Engineer: The surface in question belongs to a thioredoxin domain-containing protein from Betaproteobacteria. The binder, a nanobody, covers loops around the active-site motif and parts of nearby helices, where exposed aromatic and greasy side chains sit beside a run of acids. Residues are counted sequentially along each chain.

Target sequence: MSNRLMSNLLVACLCAEWCDTCRKYRPDFVALGQEFSQHRFVWIDIEDQGDLVIDIEIENFPTLLVAQGSRLLFAGTMLPHIGHLRRLLQTLDESAVPQVGELSPVELAAFHTLAAQLDRGKA

Starting binder, the first template: QVQLQESGGGLVQAGGSLRLSCAASGGTISRYVMGWFRQAPGKEREFVAASRRRGGITYYADSVRGRFTISRDNAKNTVYLEMNSLKPEDTAVYYCAAGRYLYNGRIPEGRVLFWGQGTQVTVSS

Predicted complex (target, then binder):
């Protein structure tokens, strides 16, 4: 029987408190985390936790990371409407092709490092 | 602490060209998005151009697109602004800027980490 929903995903949002878009997005992100309680939602302020994301080059907000262990499922900028993230989480399965756009190997490595650091913080 | 020093400003006739340089010390520019701002007398400082931290992709204000080019030289730890087809309205003090990230293709002015001291560009008609 096919299972359309994965569990135990890391869902991290990189944003900045000074940004109105981020301030409006955060409540929706928190609420979505309550809806998808099988996943770990993490909000990262890139200025407060700058060392954690030092190697990620930000071009807009929000910037999202979705990972299962070491496997990246999404990395990059997302439109600031929570429905996009909701749809992503509803459609991911074990066979999903990672949505990482045209990130270079160096950029991908930065997201892998972040995912690993957040996973260690859980332990 | 990164220090930025602009040079290459001066007086030039309309239609002319000028190349500004921004030399960095106390750190490497590869760790920053780099950009240029300008301020004409009695006006607010405005964005001109930006380059991603890793380079390759560049961004420009509409008023300079197609005429100005931002670039880097990692060996010299220097950022450049090549200005062509200059107009009297390009007259301003030009500032080099370093930031951590971009937002909507620009370095947010309130989030610039390091500013240069500025170099005057005057374009005569």
């Amino acid at each position: 029987m096919s299972n359309r929903l994965m569990s135990n995903l890391l869902v991290a949002c990189l944003c900045a408190e000074w940004c109105d878009t981020c301030r409006k997005y955060r409540p929706d992100f928190v609420a979505l985390g309550q809806e998808f309680s099988q996943h770990r939602f993490v909000w990262i302020d890139i200025e407060d936790q700058g060392d954690l994301v030092i190697d990620i080059e930000i071009e807009n907000f929000p910037t999202l990371l979705v990972a299962q262990g070491s496997r990246l499922l999404f990395a990059g900028t997302m439109l600031p409407h929570i429905g996009h993230l909701r749809r992503l989480l509803q459609t991911l399965d074990e066979s999903a092709v990672p949505q990482v756009g045209e990130l270079s190997p160096v950029e991908l490595a930065a997201f892998h490092t972040l995912a690993a650091q957040l996973d260690r913080g859980k332990a | 602490q990164v220090q930025l020093q602009e040079s290459g400003g001066g007086l030039v006739q309309a239609g002319g060209s000028l190349r500004l340089s921004c030399a960095a010390s106390g750190g490497t520019i590869s760790r920053y998005v780099m950009g240029w701002f300008r301020q004409a007398p009695g006006k607010e400082r405005e964005f001109v151009a930006a380059s991603r931290r890793r380079g390759g992709i560049t961004y420009y204000a509409d008023s300079v697109r197609g005429r100005f080019t931002i670039s880097r030289d990692n060996a010299k730890n220097t950022v450049y602004l090549e200005m062509n087809s200059l107009k009297p309205e390009d007259t301003a003090v030009y500032y080099c800027a370093a930031g951590r990230y971009l937002y909507n293709g620009r370095i947010p002015e309130g989030r610039v980490l390091f500013w240069g001291q500025g170099t005057q560009v005057t374009v005569s008609s």

What holds this template in place?

Analyst: Two loops do most of the work. In CDR2, R52, R53 and R54 face the target's acids: R52 forms salt bridges with E57, E59 and E107, and R54 with E57. In CDR3, Y101 and Y103 lie against W18 and F61, among others. Structures and outcomes here are all computed; none of this is a laboratory measurement.

Engineer: The first candidate is R52Y + G105Y, one replacement in CDR2 and one in CDR3. Does the pair strengthen or weaken the complex with the target?

Analyst: It weakens it, by a wide predicted margin, so the template stays. R52 packs on the target's E57 and E59 as well as pairing with three acids, while G105 only grazes E59. The model finds no reliable placement for the candidate, so there are no new contacts to read. Tyrosine has no positive charge to offer those acids, which may contribute, but the two replacements can't be separated.

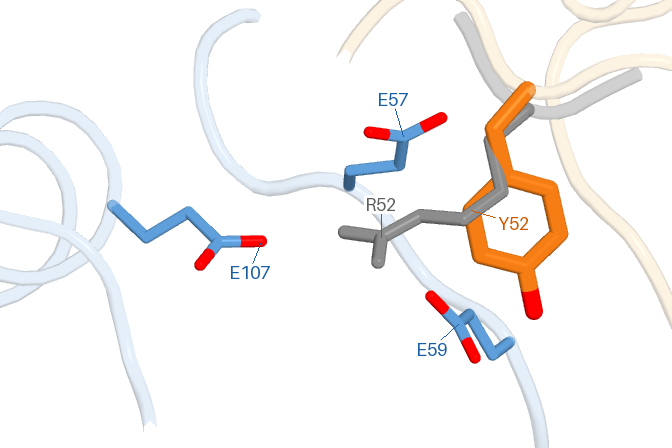
Close-up of R52Y laid onto the earlier design's pose, with the old side chain gray, the new one orange and the target's E57, E59 and E107 blue. These views use one predicted model apiece and draw its polar contacts as dashes; the description keeps to bonds found in a majority of the models.

Engineer: Could R52H alone boost binding to the target?

Analyst: No, it likely reduces predicted binding, and heavily. The template keeps R52 and its salt bridges to E57, E59 and E107. Histidine is shorter and usually mostly uncharged at neutral pH, so it is probably a poor stand-in for arginine among these acids. Again the model offers no dependable pose to show what H52 would touch.

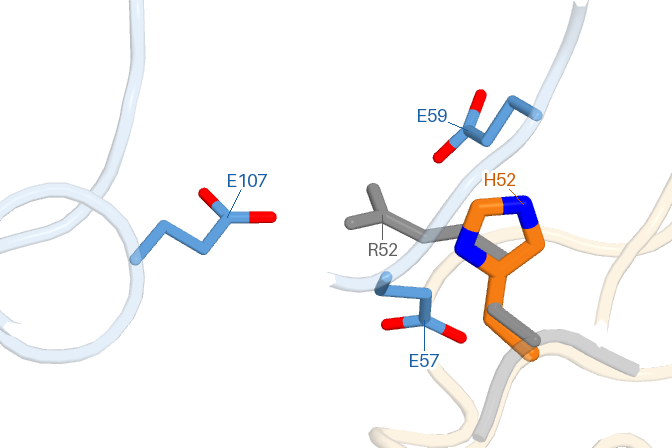
Close-up of R52H laid onto the earlier design's pose, beside the target's E57, E59 and E107.

Engineer: Moving to CDR3, how would binding shift if the binder took on Y103M?

Analyst: It would probably weaken a great deal, so Y103 remains. That tyrosine packs on the target's W18, C19, N60 and F61 and hydrogen-bonds to T21. Methionine is greasy but has neither an aromatic ring nor a hydroxyl, a likely reason for the loss. Its own contacts can't be read with confidence.

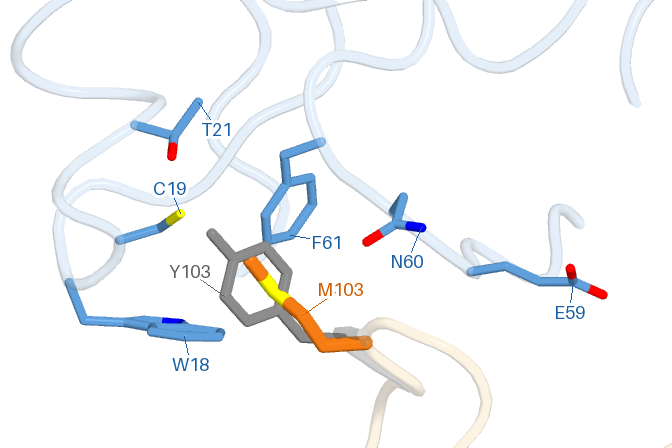
Close-up of Y103M with the target's W18, C19, T21, E59, N60 and F61.

Engineer: Is complex formation favoured or disfavoured by Y101A, also in CDR3?

Analyst: Disfavoured, strongly, in the prediction; the template is unchanged. Y101 hydrogen-bonds to the target's W18 and E47 and packs on W18, I46, E47, I58 and F61. Alanine is too small to cover that area and can't make the side-chain hydrogen bonds, which plausibly explains the drop. No trustworthy pose emerges for A101.

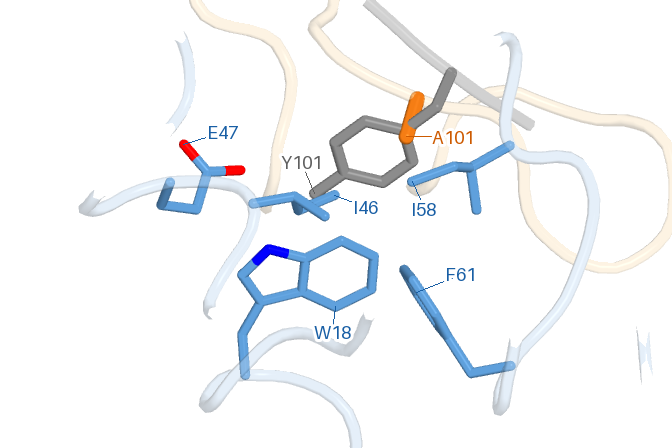
Close-up of Y101A with the target's W18, I46, E47, I58 and F61.

Engineer: Back in CDR2, is R52G + R53K an upgrade?

Analyst: Yes, a predicted upgrade, and both replacements carry forward. G52 merely grazes E57, giving up R52's salt bridges. K53 keeps a positive charge near the acids; its side chain hydrogen-bonds to the backbone of I54 and I56, its own backbone bonds to E57, and it packs on E57.

Elsewhere, the binder's R31 now packs on the target's I54, and its I57 on E59, while R54 loses its salt bridge with E57 and R111 its one with E47. With so many charge contacts gone, this tally doesn't explain the gain, nor does it show which replacement matters more.

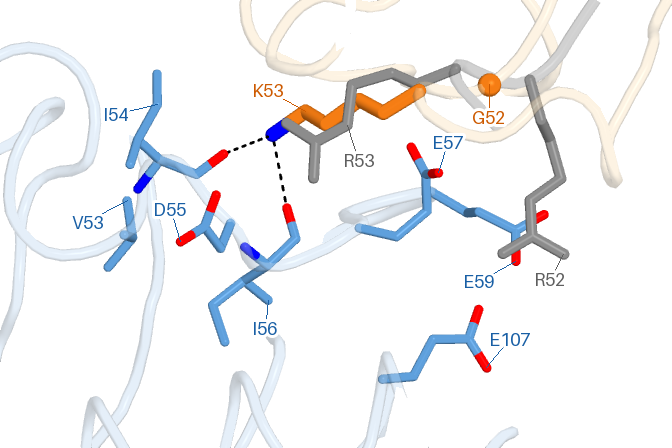
Close-up of R52G and R53K with the target's V53, I54, D55, I56, E57, E59 and E107.

Engineer: R54 now has only V106 to pack on. Does R54Y strengthen or weaken the complex?

Analyst: It strengthens it, according to the prediction, and Y54 joins the template. The new side chain hydrogen-bonds to the backbone of the target's D55 and packs on E57, V106 and E107, while the residue's own backbone bonds to E57. A tyrosine can pack through its ring and hydrogen-bond through its hydroxyl, which probably suits this mixed patch better than arginine did.

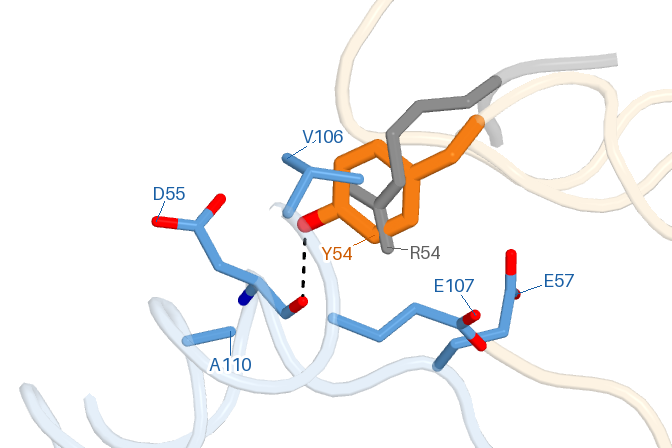
Close-up of R54Y with the target's D55, E57, V106, E107 and A110.

Engineer: Could K53A + Y101S, spanning CDR2 and CDR3, boost binding?

Analyst: No, it likely reduces binding, with a large predicted loss. The template retains K53, with its hydrogen bonds to I54, I56 and E57, and Y101, with its broad contact around W18 and I58. Both replacements are much smaller, and alanine also removes a charge, so lost contact is a reasonable suspicion. The candidate has no convincing pose, and the blame can't be divided.

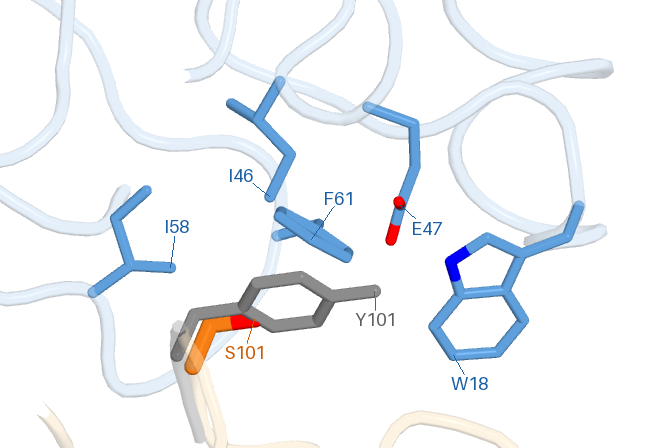
Close-up of Y101S laid onto the earlier design's pose, with the target's W18, I46, E47, I58 and F61.

Engineer: How would binding shift with N104L in CDR3?

Analyst: It would likely weaken, a plain predicted loss, so N104 stays. The template's asparagine hydrogen-bonds to the target's N60 and also makes a backbone-to-backbone hydrogen bond with E59. L104 preserves the backbone link but loses the contact with N60. Leucine's side chain can't hydrogen-bond, the probable cost here.

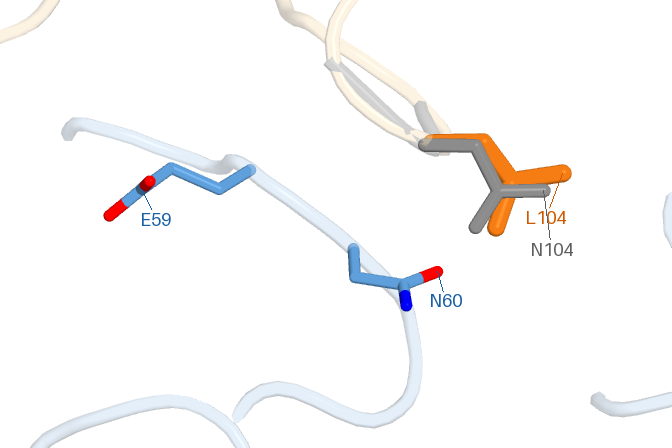
Close-up of N104L with the target's E59 and N60.

Engineer: The template's CDR2 has changed since Y103M was first considered. Is complex formation favoured or disfavoured by Y103M now?

Analyst: Still disfavoured, by a large predicted margin, and Y103 is kept. This time the contacts are readable: Y103 packs on the target's W18, C19, N60 and F61, whereas M103 reaches only F61. The binder's R111 regains a salt bridge with E47, but that doesn't make up the deficit. Losing the aromatic ring remains the likeliest reason.

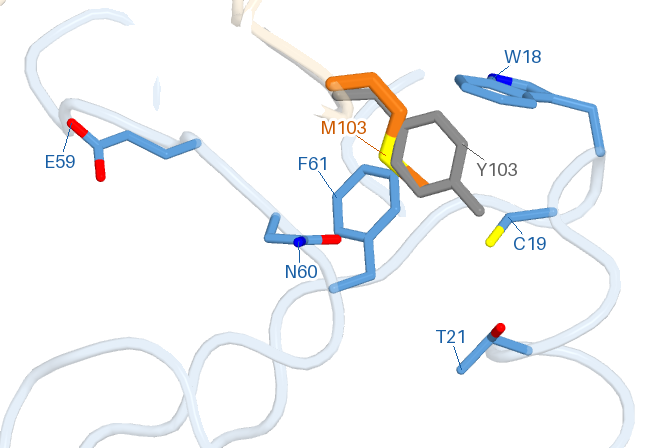
Close-up of Y103M in the updated template, with the target's W18, C19, T21, E59, N60 and F61.

Engineer: Is L102F, next door in CDR3, an upgrade?

Analyst: Yes, a predicted upgrade, and F102 enters the template. L102 packs on the target's E59 and shares a backbone-to-backbone hydrogen bond with I58. F102 keeps both and adds packing on I58. The larger, aromatic side chain probably gives more greasy contact there.

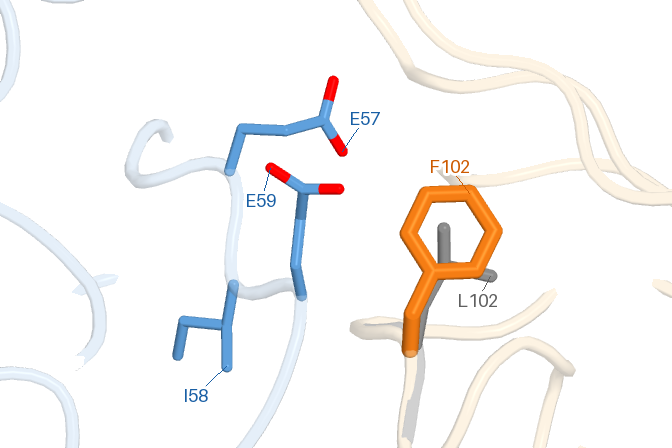
Close-up of L102F with the target's E57, I58 and E59.

Engineer: Does Y103R strengthen or weaken the complex?

Analyst: It weakens it severely in the prediction, so the template holds. Y103 now packs on the target's W18, C19 and F61. Arginine brings a charge and no aromatic ring to this largely greasy spot, which is probably a poor exchange. The model can't place the candidate convincingly, so R103's actual contacts stay unknown.

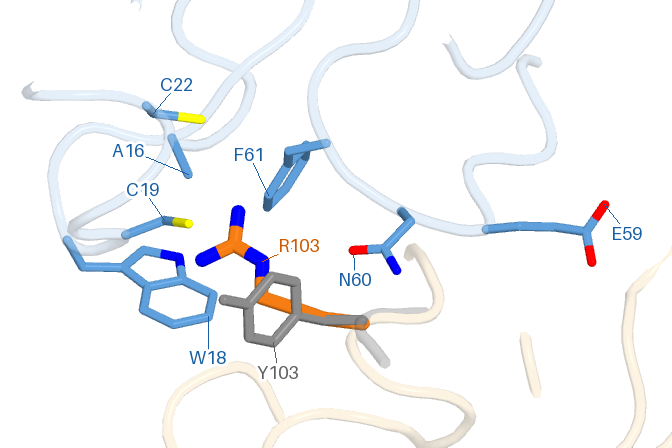
Close-up of Y103R laid onto the earlier design's pose, with the target's A16, W18, C19, C22, E59, N60 and F61.

Engineer: Could Y101W, one aromatic for another, boost binding?

Analyst: No, it likely reduces binding, though the predicted loss is smaller than the one for Y101A. The template keeps Y101. W101 still packs on the target's W18, I46, E47 and I58, but loses F61 and the hydrogen bonds to W18 and E47. The binder's P108 also drops its packing on W18. Tryptophan is bulkier and lacks tyrosine's hydroxyl, so a ring alone seems insufficient.

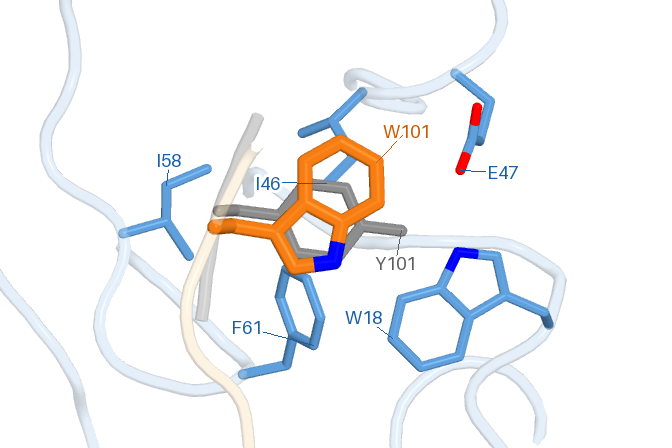
Close-up of Y101W with the target's W18, I46, E47, I58 and F61.

Engineer: How would binding shift with Y54I + Y103Q, in CDR2 and CDR3?

Analyst: It would likely weaken, with a large predicted drop, and neither replacement is kept. In the template, Y54 hydrogen-bonds to D55's backbone and packs on E57, V106 and E107, while Y103 covers W18, C19 and F61. Both sites would lose an aromatic ring, a plausible common cause. Without a reliable pose, their shares can't be told apart.

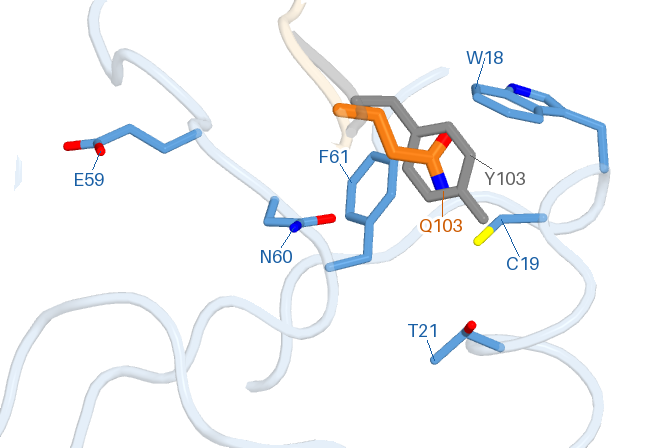
Close-up of Y103Q with the target's W18, C19, T21, E59, N60 and F61.

Engineer: Is complex formation favoured or disfavoured by R31K in CDR1?

Analyst: Neither; predicted formation is essentially unaffected, and the template keeps R31. Both side chains pack on the target's I54 and form a salt bridge with D55. Since both are long and positively charged, the swap probably preserves what matters here.

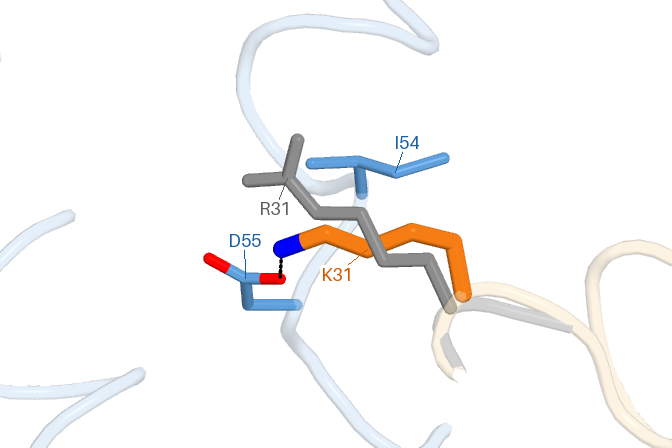
Close-up of R31K with the target's I54 and D55.

Engineer: Is Y54L an upgrade?

Analyst: No, a predicted downgrade of plain size, so Y54 stays. L54 still packs on the target's V106 but loses E57, E107 and the hydrogen bond to D55's backbone. Leucine can fill greasy space, but it has no hydroxyl for that bond, the likely shortfall.

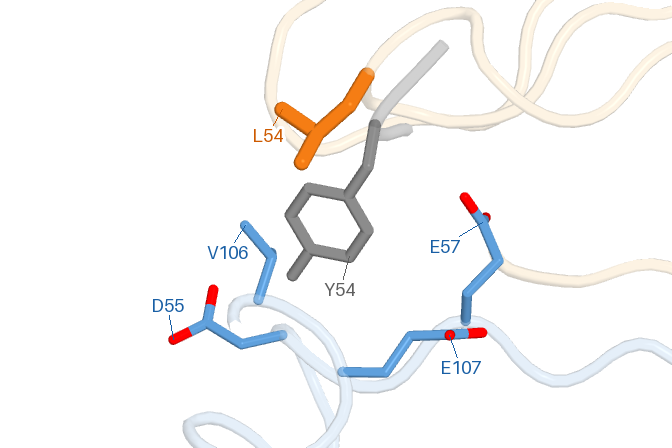
Close-up of Y54L with the target's D55, E57, V106 and E107.

Engineer: Does Y59R + P108H, again across CDR2 and CDR3, strengthen or weaken the complex?

Analyst: It weakens it, with a large predicted loss; the template is untouched. R59 exchanges Y59's hydrogen bond to the target's E59 for a salt bridge with the same residue. H108, however, finds no lasting contact, whereas P108 packs on W18. That lost packing may matter, but the pair doesn't isolate it, and the contacts don't fully explain so large a fall.

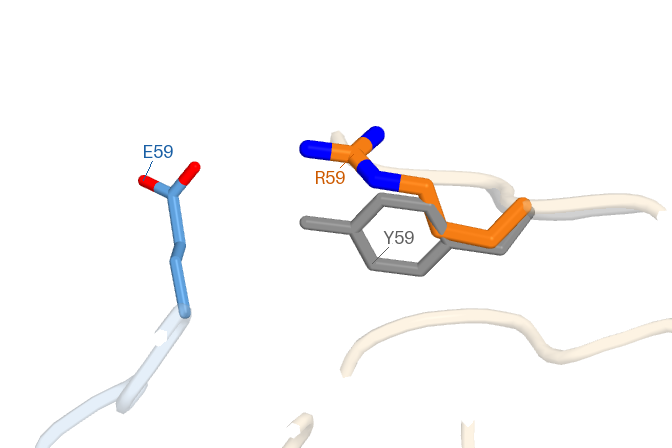
Close-up of Y59R with the target's E59.

Engineer: Could Y101H + F102Y, adjacent in CDR3, boost binding?

Analyst: No, it likely reduces binding, again by a large predicted amount, and the template stands. H101 packs only on the target's I46 and I58, without Y101's hydrogen bonds or its contacts with W18, E47 and F61. Y102 keeps the backbone link to I58 and packing on E59, but no longer packs on I58. R111 gains a salt bridge with E47, which doesn't compensate. Histidine's smaller ring may cover less of the surface, though the two effects remain entangled.

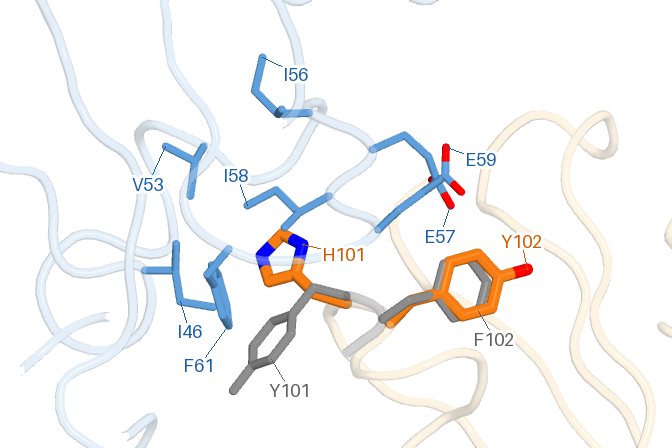
Close-up of Y101H and F102Y with the target's I46, V53, I56, E57, I58, E59 and F61.

Engineer: Which design finishes as the overall best?

Analyst: The template carrying R52G, R53K, R54Y and L102F. It is predicted to bind far better than the starting binder, with a confidently modelled interface.

Final binder: QVQLQESGGGLVQAGGSLRLSCAASGGTISRYVMGWFRQAPGKEREFVAASGKYGGITYYADSVRGRFTISRDNAKNTVYLEMNSLKPEDTAVYYCAAGRYFYNGRIPEGRVLFWGQGTQVTVSS

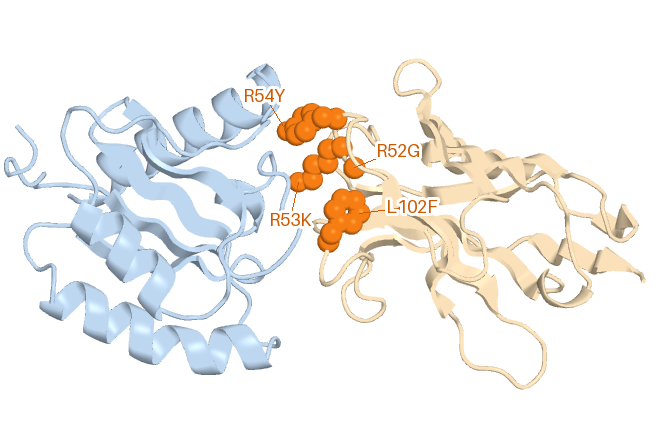
The whole final complex, with the target pale blue, the binder pale orange and the side chains that differ from the start shown as orange spheres.

Engineer: What does this target want from a binder?

Analyst: The predictions favor tyrosine at 101 and 103, where CDR3 meets W18 and F61. At 101, alanine and tryptophan each fall short, so both the ring and the hydroxyl seem useful. At 103, methionine and arginine do badly; avoid giving up the aromatic ring. Phenylalanine at 102 is favored over leucine for its packing on I58, and asparagine at 104 over leucine for its bond to N60.

In CDR2, tyrosine at 54 is favored over arginine and leucine, since it both packs and hydrogen-bonds beside V106 and D55. Positive charge suits the acidic stretch selectively: arginine and lysine are equivalent at 31, and lysine at 53 works alongside glycine at 52. Histidine at 52 is disfavored, but glycine's own contribution is unproven because it arrived with K53. Keeping Y59 and P108 is the cautious choice, as they were replaced only together.

Above all, don't simply count salt bridges. The predictions improve when R52's are given up, and a regained R111–E47 pair doesn't rescue candidates that lose tyrosine contacts in CDR3.